A nanobody against an RNA-binding S4 domain

The nanobody covered a patch of β-strands and adjoining loops on an RNA-binding S4 domain-containing protein from Alphaproteobacteria. Valine, threonine and alanine side chains gave the strands a largely nonpolar face, bordered by arginines and exposed loop backbone.

Target sequence: MRSRLDKWLWCARFYRTRVLAQAACERGAIRVNGSRTVKPHFLIGAGDVLTFAQGQTVRVVRVKALAERRGAAPDARTLYDDLSADPSPTEPRREPE

Starting nanobody: QVQLVESGGGVVQPGRSLRLSCAASGFTSDKSLDGWYRQAPGKQRELVASISSSGGRSNYADSVKGRFTISRDNSKNTMYLQMNSLKPEDTAVYYCAKYVMIAPNDLEDYWGQGTQVTVSS

Computed backbone of the complex, before any changes:
Amino acid sequence: MRSRLDKWLWCARFYRTRVLAQAACERGAIRVNGSRTVKPHFLIGAGDVLTFAQGQTVRVVRVKALAERRGAAPDARTLYDDLSADPSPTEPRREPE
Amino acid sequence: QVQLVESGGGVVQPGRSLRLSCAASGFTSDKSLDGWYRQAPGKQRELVASISSSGGRSNYADSVKGRFTISRDNSKNTMYLQMNSLKPEDTAVYYCAKYVMIAPNDLEDYWGQGTQVTVSS
Repeated sequence: MRSRLDKWLWCARFYRTRVLAQAACERGAIRVNGSRTVKPHFLIGAGDVLTFAQGQTVRVVRVKALAERRGAAPDARTLYDDLSADPSPTEPRREPE
Repeated sequence: QVQLVESGGGVVQPGRSLRLSCAASGFTSDKSLDGWYRQAPGKQRELVASISSSGGRSNYADSVKGRFTISRDNSKNTMYLQMNSLKPEDTAVYYCAKYVMIAPNDLEDYWGQGTQVTVSS
């Protein structure tokens, strides 16, 4: 099963609005498995790796699950694995401004 | 004059090892993510391993965990991929990549030209 890149990014809460996610895709901000795309409707699925800038950091995330709708923040965190750094249970995650 | 140059590919028998190198030049940013990708004929490109610019954190594809090790030598601006216990399924063109933050929310990606790894009996 696959989902639109822009919808998934919005559901995973990397962008506050669907419009911002779509715009990020259109300007080529997102790499899927290392390849840049400009299509907000580019299809992704479990196992795909996304690379993009978020504020001052480089994010690398592996799609773990697809989403039908944008849920709460805990639901969003279940949609991906964060490969940017090894996760630590005691290390707090800083939110970009 | 930014450049990434891969080396170390070749043809080997199953169970053998190879070490890939990726030498970088012309980079001035300390905000980057480096990695190795591979693409086999008829398959999508996949991330094999990634490493932070500090070298303290790394990640691997499930298919290579325990067999491959990514590392870097910042004094030489070189990234390595040690590939042990090679399998025919590891046959692919291997690319090094560097993602560099050029502004908030803005990445530039740099790629090597690729090096062929072939594992066959």

Residues are numbered sequentially along each chain, without an antibody numbering scheme. All structures and effects on binding were computed, and none was measured in a laboratory. Each trial mutated the template, meaning the best nanobody so far.

Trial 1 combined R57K/D109P. Binder R57 had rested against target A85, while D109 in CDR3 formed salt bridges with target R31 and R36. The pair was predicted to destabilize the complex severely, and no reliable binding mode emerged. Proline removes the charge and constrains the backbone, a plausible cause, although neither mutation was tested alone.

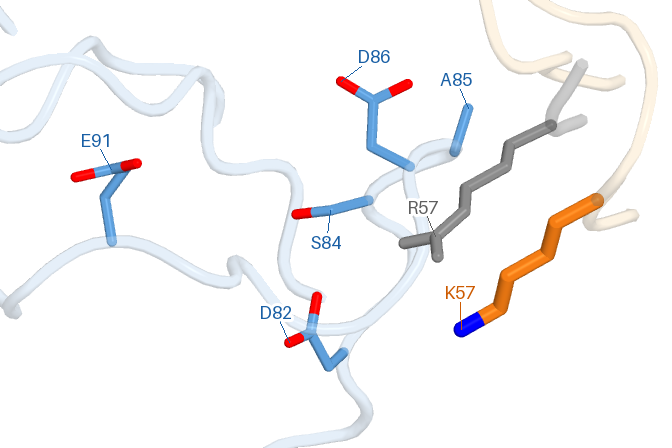
R57K is shown with target D82, S84, A85 and D86, the old side chain in gray, the new in orange and the target in blue. Only one of the repeated predictions is pictured each time, with dashes for its possible hydrogen bonds; the text counts only contacts that most of the models share.

Trial 2 changed only the arginine beside target A85, with R57F. The mutation was predicted to be neutral and was not kept. The ring lay against target S84, A85 and P87, but this broader contact brought no evident advantage.

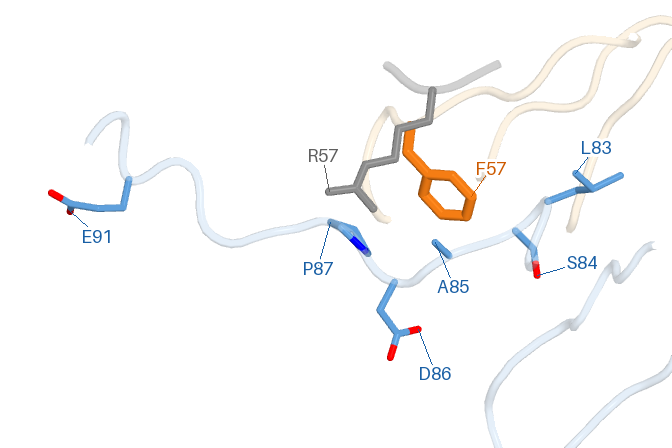
R57F is shown beside target residues L83 to P87.

Trial 3 introduced S58R at a CDR2 position with no consistent target contact. It was predicted to be neutral, leaving the template unchanged. The arginine found no lasting partner either.

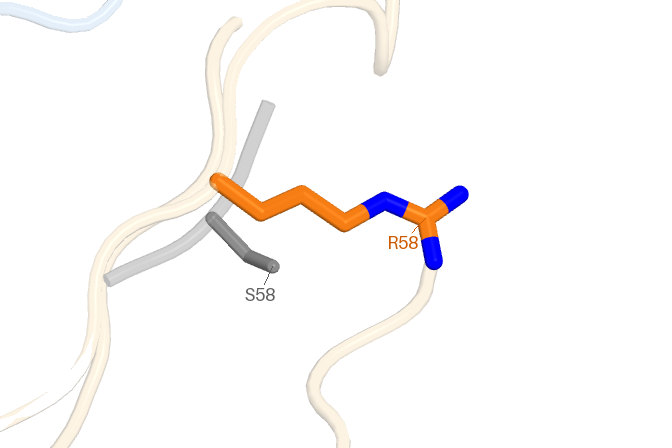
S58R is shown with no target residue near enough to draw.

Trial 4 made M101Y in CDR3, where methionine touched target A53, Q56 and V58. This was predicted to be deleterious. Tyrosine retained only target Q56, and binder Y37 lost contact with target N33 and G34. The rigid ring probably could not follow the surface as the flexible methionine had.

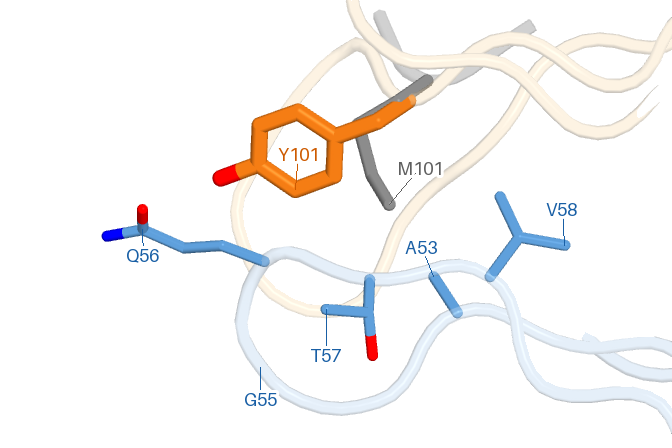
M101Y is shown with target A53, Q56 and V58.

Trial 5 paired L33G/S52V. L33 in CDR1 had covered target V58 and V60, whereas S52 in CDR2 had no regular partner. The pair was predicted to stabilize the complex and became the template. Glycine only grazed target V58, valine met target S84, and binder Y99 gained a hydrogen bond to the backbone of target G34. The valine's packing may have outweighed the loss of leucine, but their effects were not separated.

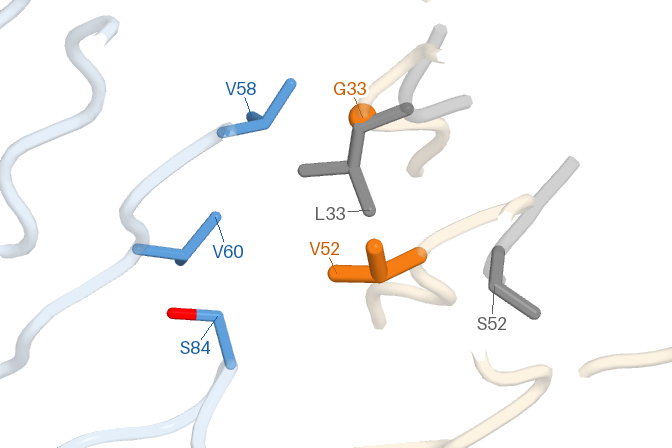
L33G/S52V is shown with target V58, V60 and S84.

Trial 6 tested S32L/G55E. Binder S32 had brushed target V58, and binder G55 made no persistent contact. The combination was predicted to destabilize the complex. Neither new side chain engaged the target, and binder Y99 lost its hydrogen bond to target G34. The contacts did not reveal which mutation was responsible.

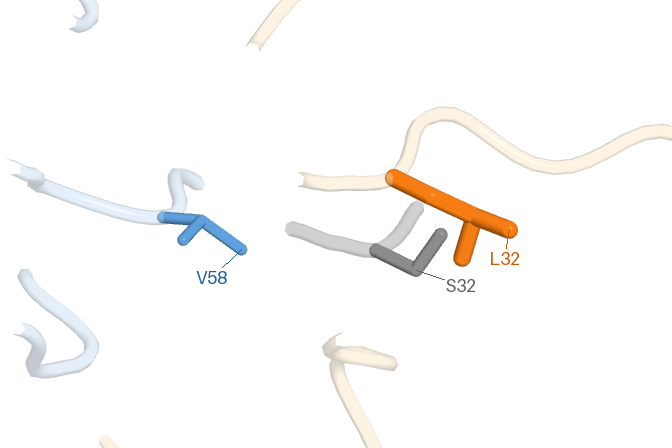
S32L is shown with target V58.

Trial 7 made Y99I, replacing a CDR3 tyrosine that touched target R31 and T51 and hydrogen-bonded to target G34. The mutation was predicted to be beneficial and was carried forward. Isoleucine gave up the hydrogen bond but still met target R31 and T51, while binder N59 gained a hydrogen bond to target R62. A smaller side chain may have let the surfaces settle together.

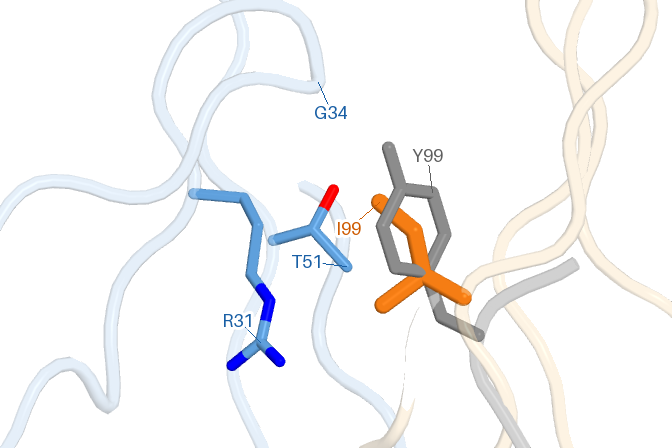
Y99I is shown with target R31, G34 and T51.

Trial 8 placed G55T at the CDR2 glycine that lacked a steady partner. It was predicted to stabilize the complex and joined the template. Threonine lay against target S84 and hydrogen-bonded to the backbone of target L83. Elsewhere, binder R45 lost a hydrogen bond to target S35, and binder K65 was no longer near the like charge of target R62. A short hydroxyl-bearing side chain apparently suited this loop, which glutamate had not engaged.

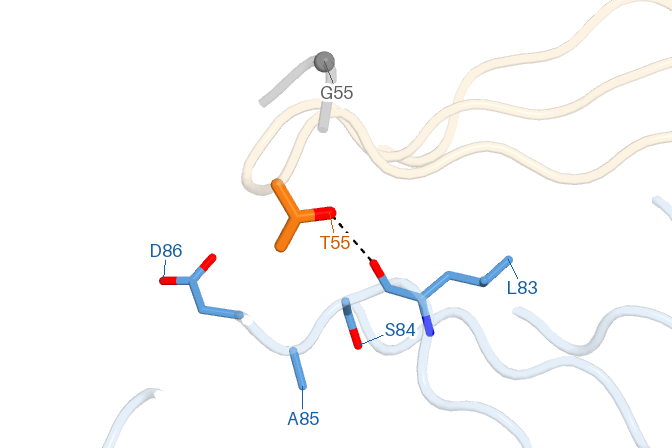
G55T is shown with target L83, S84 and A85, the old binder superimposed on the new pose.

Trial 9 combined M101P/L107M in CDR3. M101 had spanned target A53, Q56, T57 and V58, and binder L107 lay against target R31, T51, F52 and A53. The pair was predicted to be strongly deleterious. The new methionine preserved the leucine's contacts, but proline lost target A53 and T57, and binder K31 lost its hydrogen bond to the backbone of target Q56. These losses suggested proline as a cause without clearing L107M.

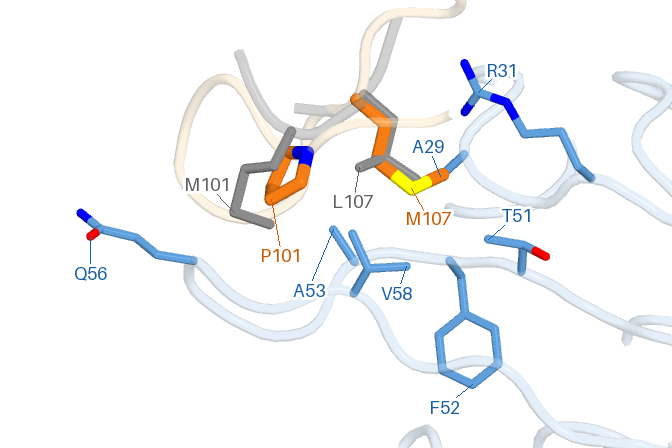
M101P/L107M is shown with target R31, T51, A53, Q56 and V58.

Trial 10 lengthened an acidic side chain that just reached target A53, with D106E. The change was predicted to be neutral and was set aside. Glutamate remained equally peripheral, so its length probably mattered little.

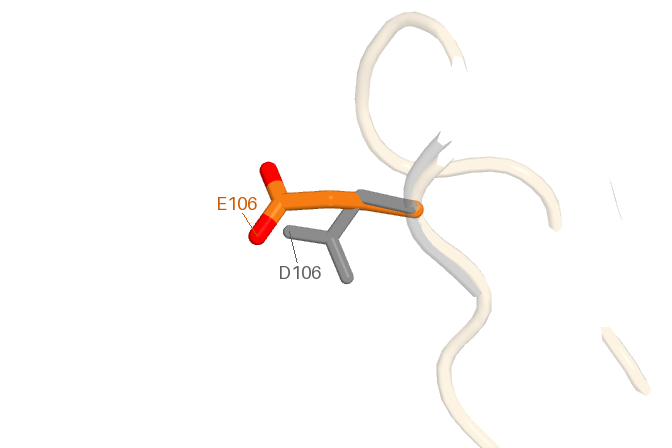
D106E is shown with no target residue near enough to draw.

Trial 11 tested G33L/R57N. Binder G33 only skimmed target V58 and V60, while binder R57 now touched target L83 and hydrogen-bonded to the backbone of target D82 and A85. Predicted to be beneficial, the pair became the template. The restored leucine covered target T51 and V60, and asparagine bonded to the backbone of target L83 and A85. Nonpolar packing, the compact amide or both could have contributed.

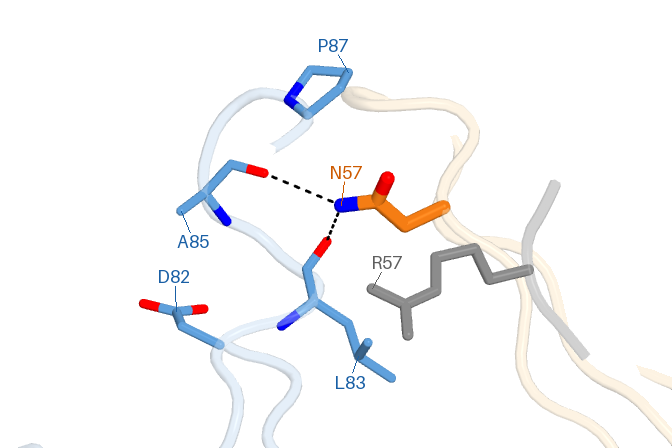
R57N is shown with target D82, L83, A85 and P87.

Trial 12 made L33Y, enlarging the residue over target T51 and V60. This was predicted to be neutral, so leucine stayed. Tyrosine also reached target V49, but binder L107 lost target T51, perhaps offsetting the gain.

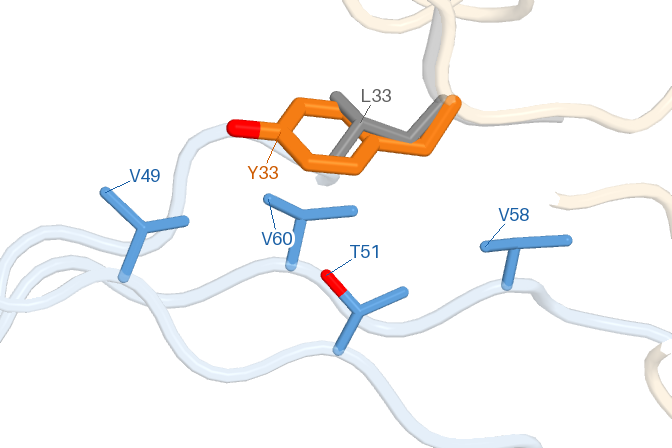
L33Y is shown with target V49, T51 and V60.

Trial 13 combined N57M/L107F. The asparagine had bonded to the backbone of target L83 and A85, and the leucine had met target R31 and T51 to A53. The pair was predicted to destabilize the complex greatly. Phenylalanine kept the leucine's contacts, but methionine lost the amide's hydrogen bonds, and binder T55 also disengaged from target L83 and S84. Loosening of CDR2 was a likely cause, though the ring's bulk could also have mattered.

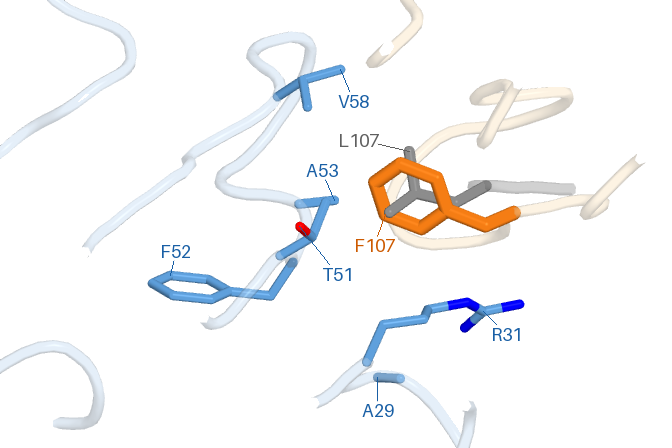
L107F is shown with target R31, T51, F52 and A53.

Trial 14 made L107N at the same leucine, whose backbone also hydrogen-bonded to target R31. The mutation was predicted to be strongly deleterious, and the nanobody could not be placed with confidence. Asparagine is roughly leucine's shape but polar, so this site probably depended on hydrophobic contact.

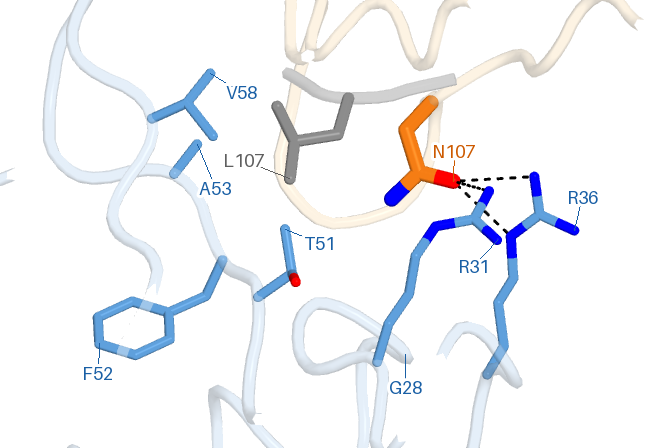
L107N is shown with target R31, T51, F52 and A53.

Trial 15 paired N59Y/E108D. Binder N59 had hydrogen-bonded to target R62 and touched target L83, while binder E108 only grazed target R31. The pair was predicted to destabilize the complex severely. Aspartate stayed peripheral, and tyrosine met target V49, R62 and L83 without the hydrogen bond. Binder V52 and T55 lost interactions with target L83, suggesting that the ring had displaced CDR2.

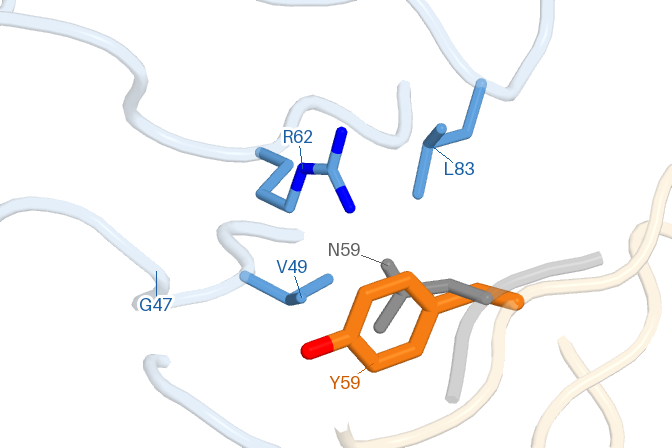
N59Y is shown with target V49, R62 and L83.

Trial 16 tested L33F/N105D. The leucine had covered target T51 and V60, and the asparagine had hydrogen-bonded to the backbone of target G55. The combination was predicted to be neutral and was not adopted. Phenylalanine added target V49, while binder I99 and L107 lost target T51. Aspartate preserved the bonding to target G55, probably because it ran partly through the main chain.

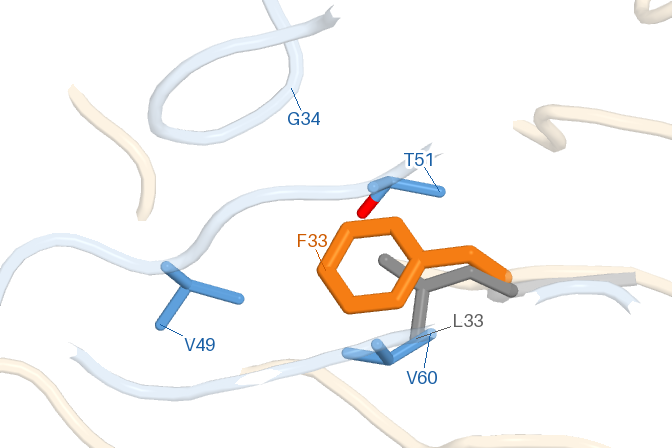
L33F is shown with target V49, T51 and V60.

Trial 17 made M101V, shortening the side chain that spanned target A53 and Q56 to V58. It was predicted to be strongly deleterious. Valine reached only target Q56, and binder K31 lost its hydrogen bonds to that residue. Together with tyrosine and proline, this suggested a need for both length and flexibility.

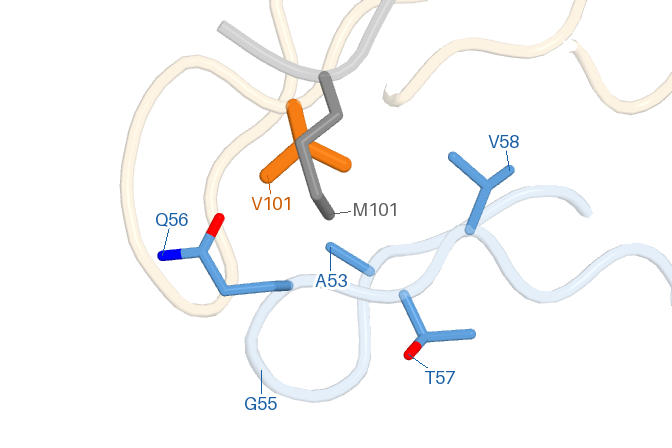
M101V is shown with target A53, Q56, T57 and V58.

The best design was therefore the template from trial 11. It carried S52V/G55T/R57N/Y99I and was predicted to form a far more stable complex than the starting nanobody.

Final nanobody: QVQLVESGGGVVQPGRSLRLSCAASGFTSDKSLDGWYRQAPGKQRELVASIVSSTGNSNYADSVKGRFTISRDNSKNTMYLQMNSLKPEDTAVYYCAKIVMIAPNDLEDYWGQGTQVTVSS

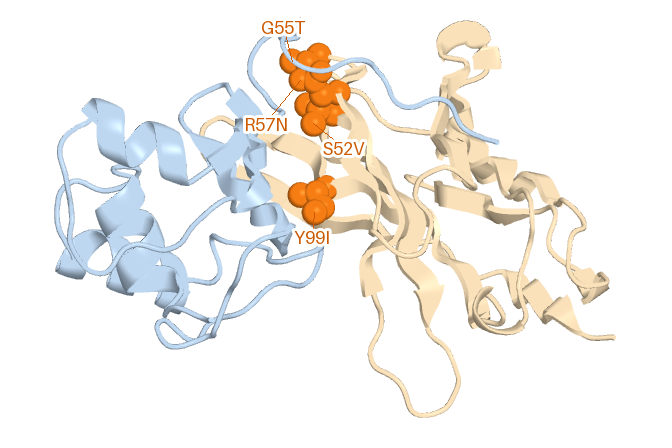
The final complex is shown with the target in pale blue, the binder in pale orange and side chains differing from the start as orange spheres.

The predictions favored a binder that covered the target's strands with aliphatic side chains: flexible methionine at 101, leucine at 107 and isoleucine rather than tyrosine at 99. Around these, binder D109 paired with target R31, and binder K31 bonded to target Q56. In CDR2 they favored compact residues, with V52, T55 and N57 along target L83 to A85, and binder N59 bonded to target R62. Of these four, only T55 had its contribution isolated.

Binder position 33 tolerated aromatic rings without gain, and the changes at 58, 105 and 106 made little difference. The predictions argued against a short or rigid residue at binder position 101 and a polar one at 107. Less certainly, since the evidence came from paired mutations, they also disfavored proline at 109 and replacing the hydrogen-bonding amides at 57 and 59 with larger, less polar side chains.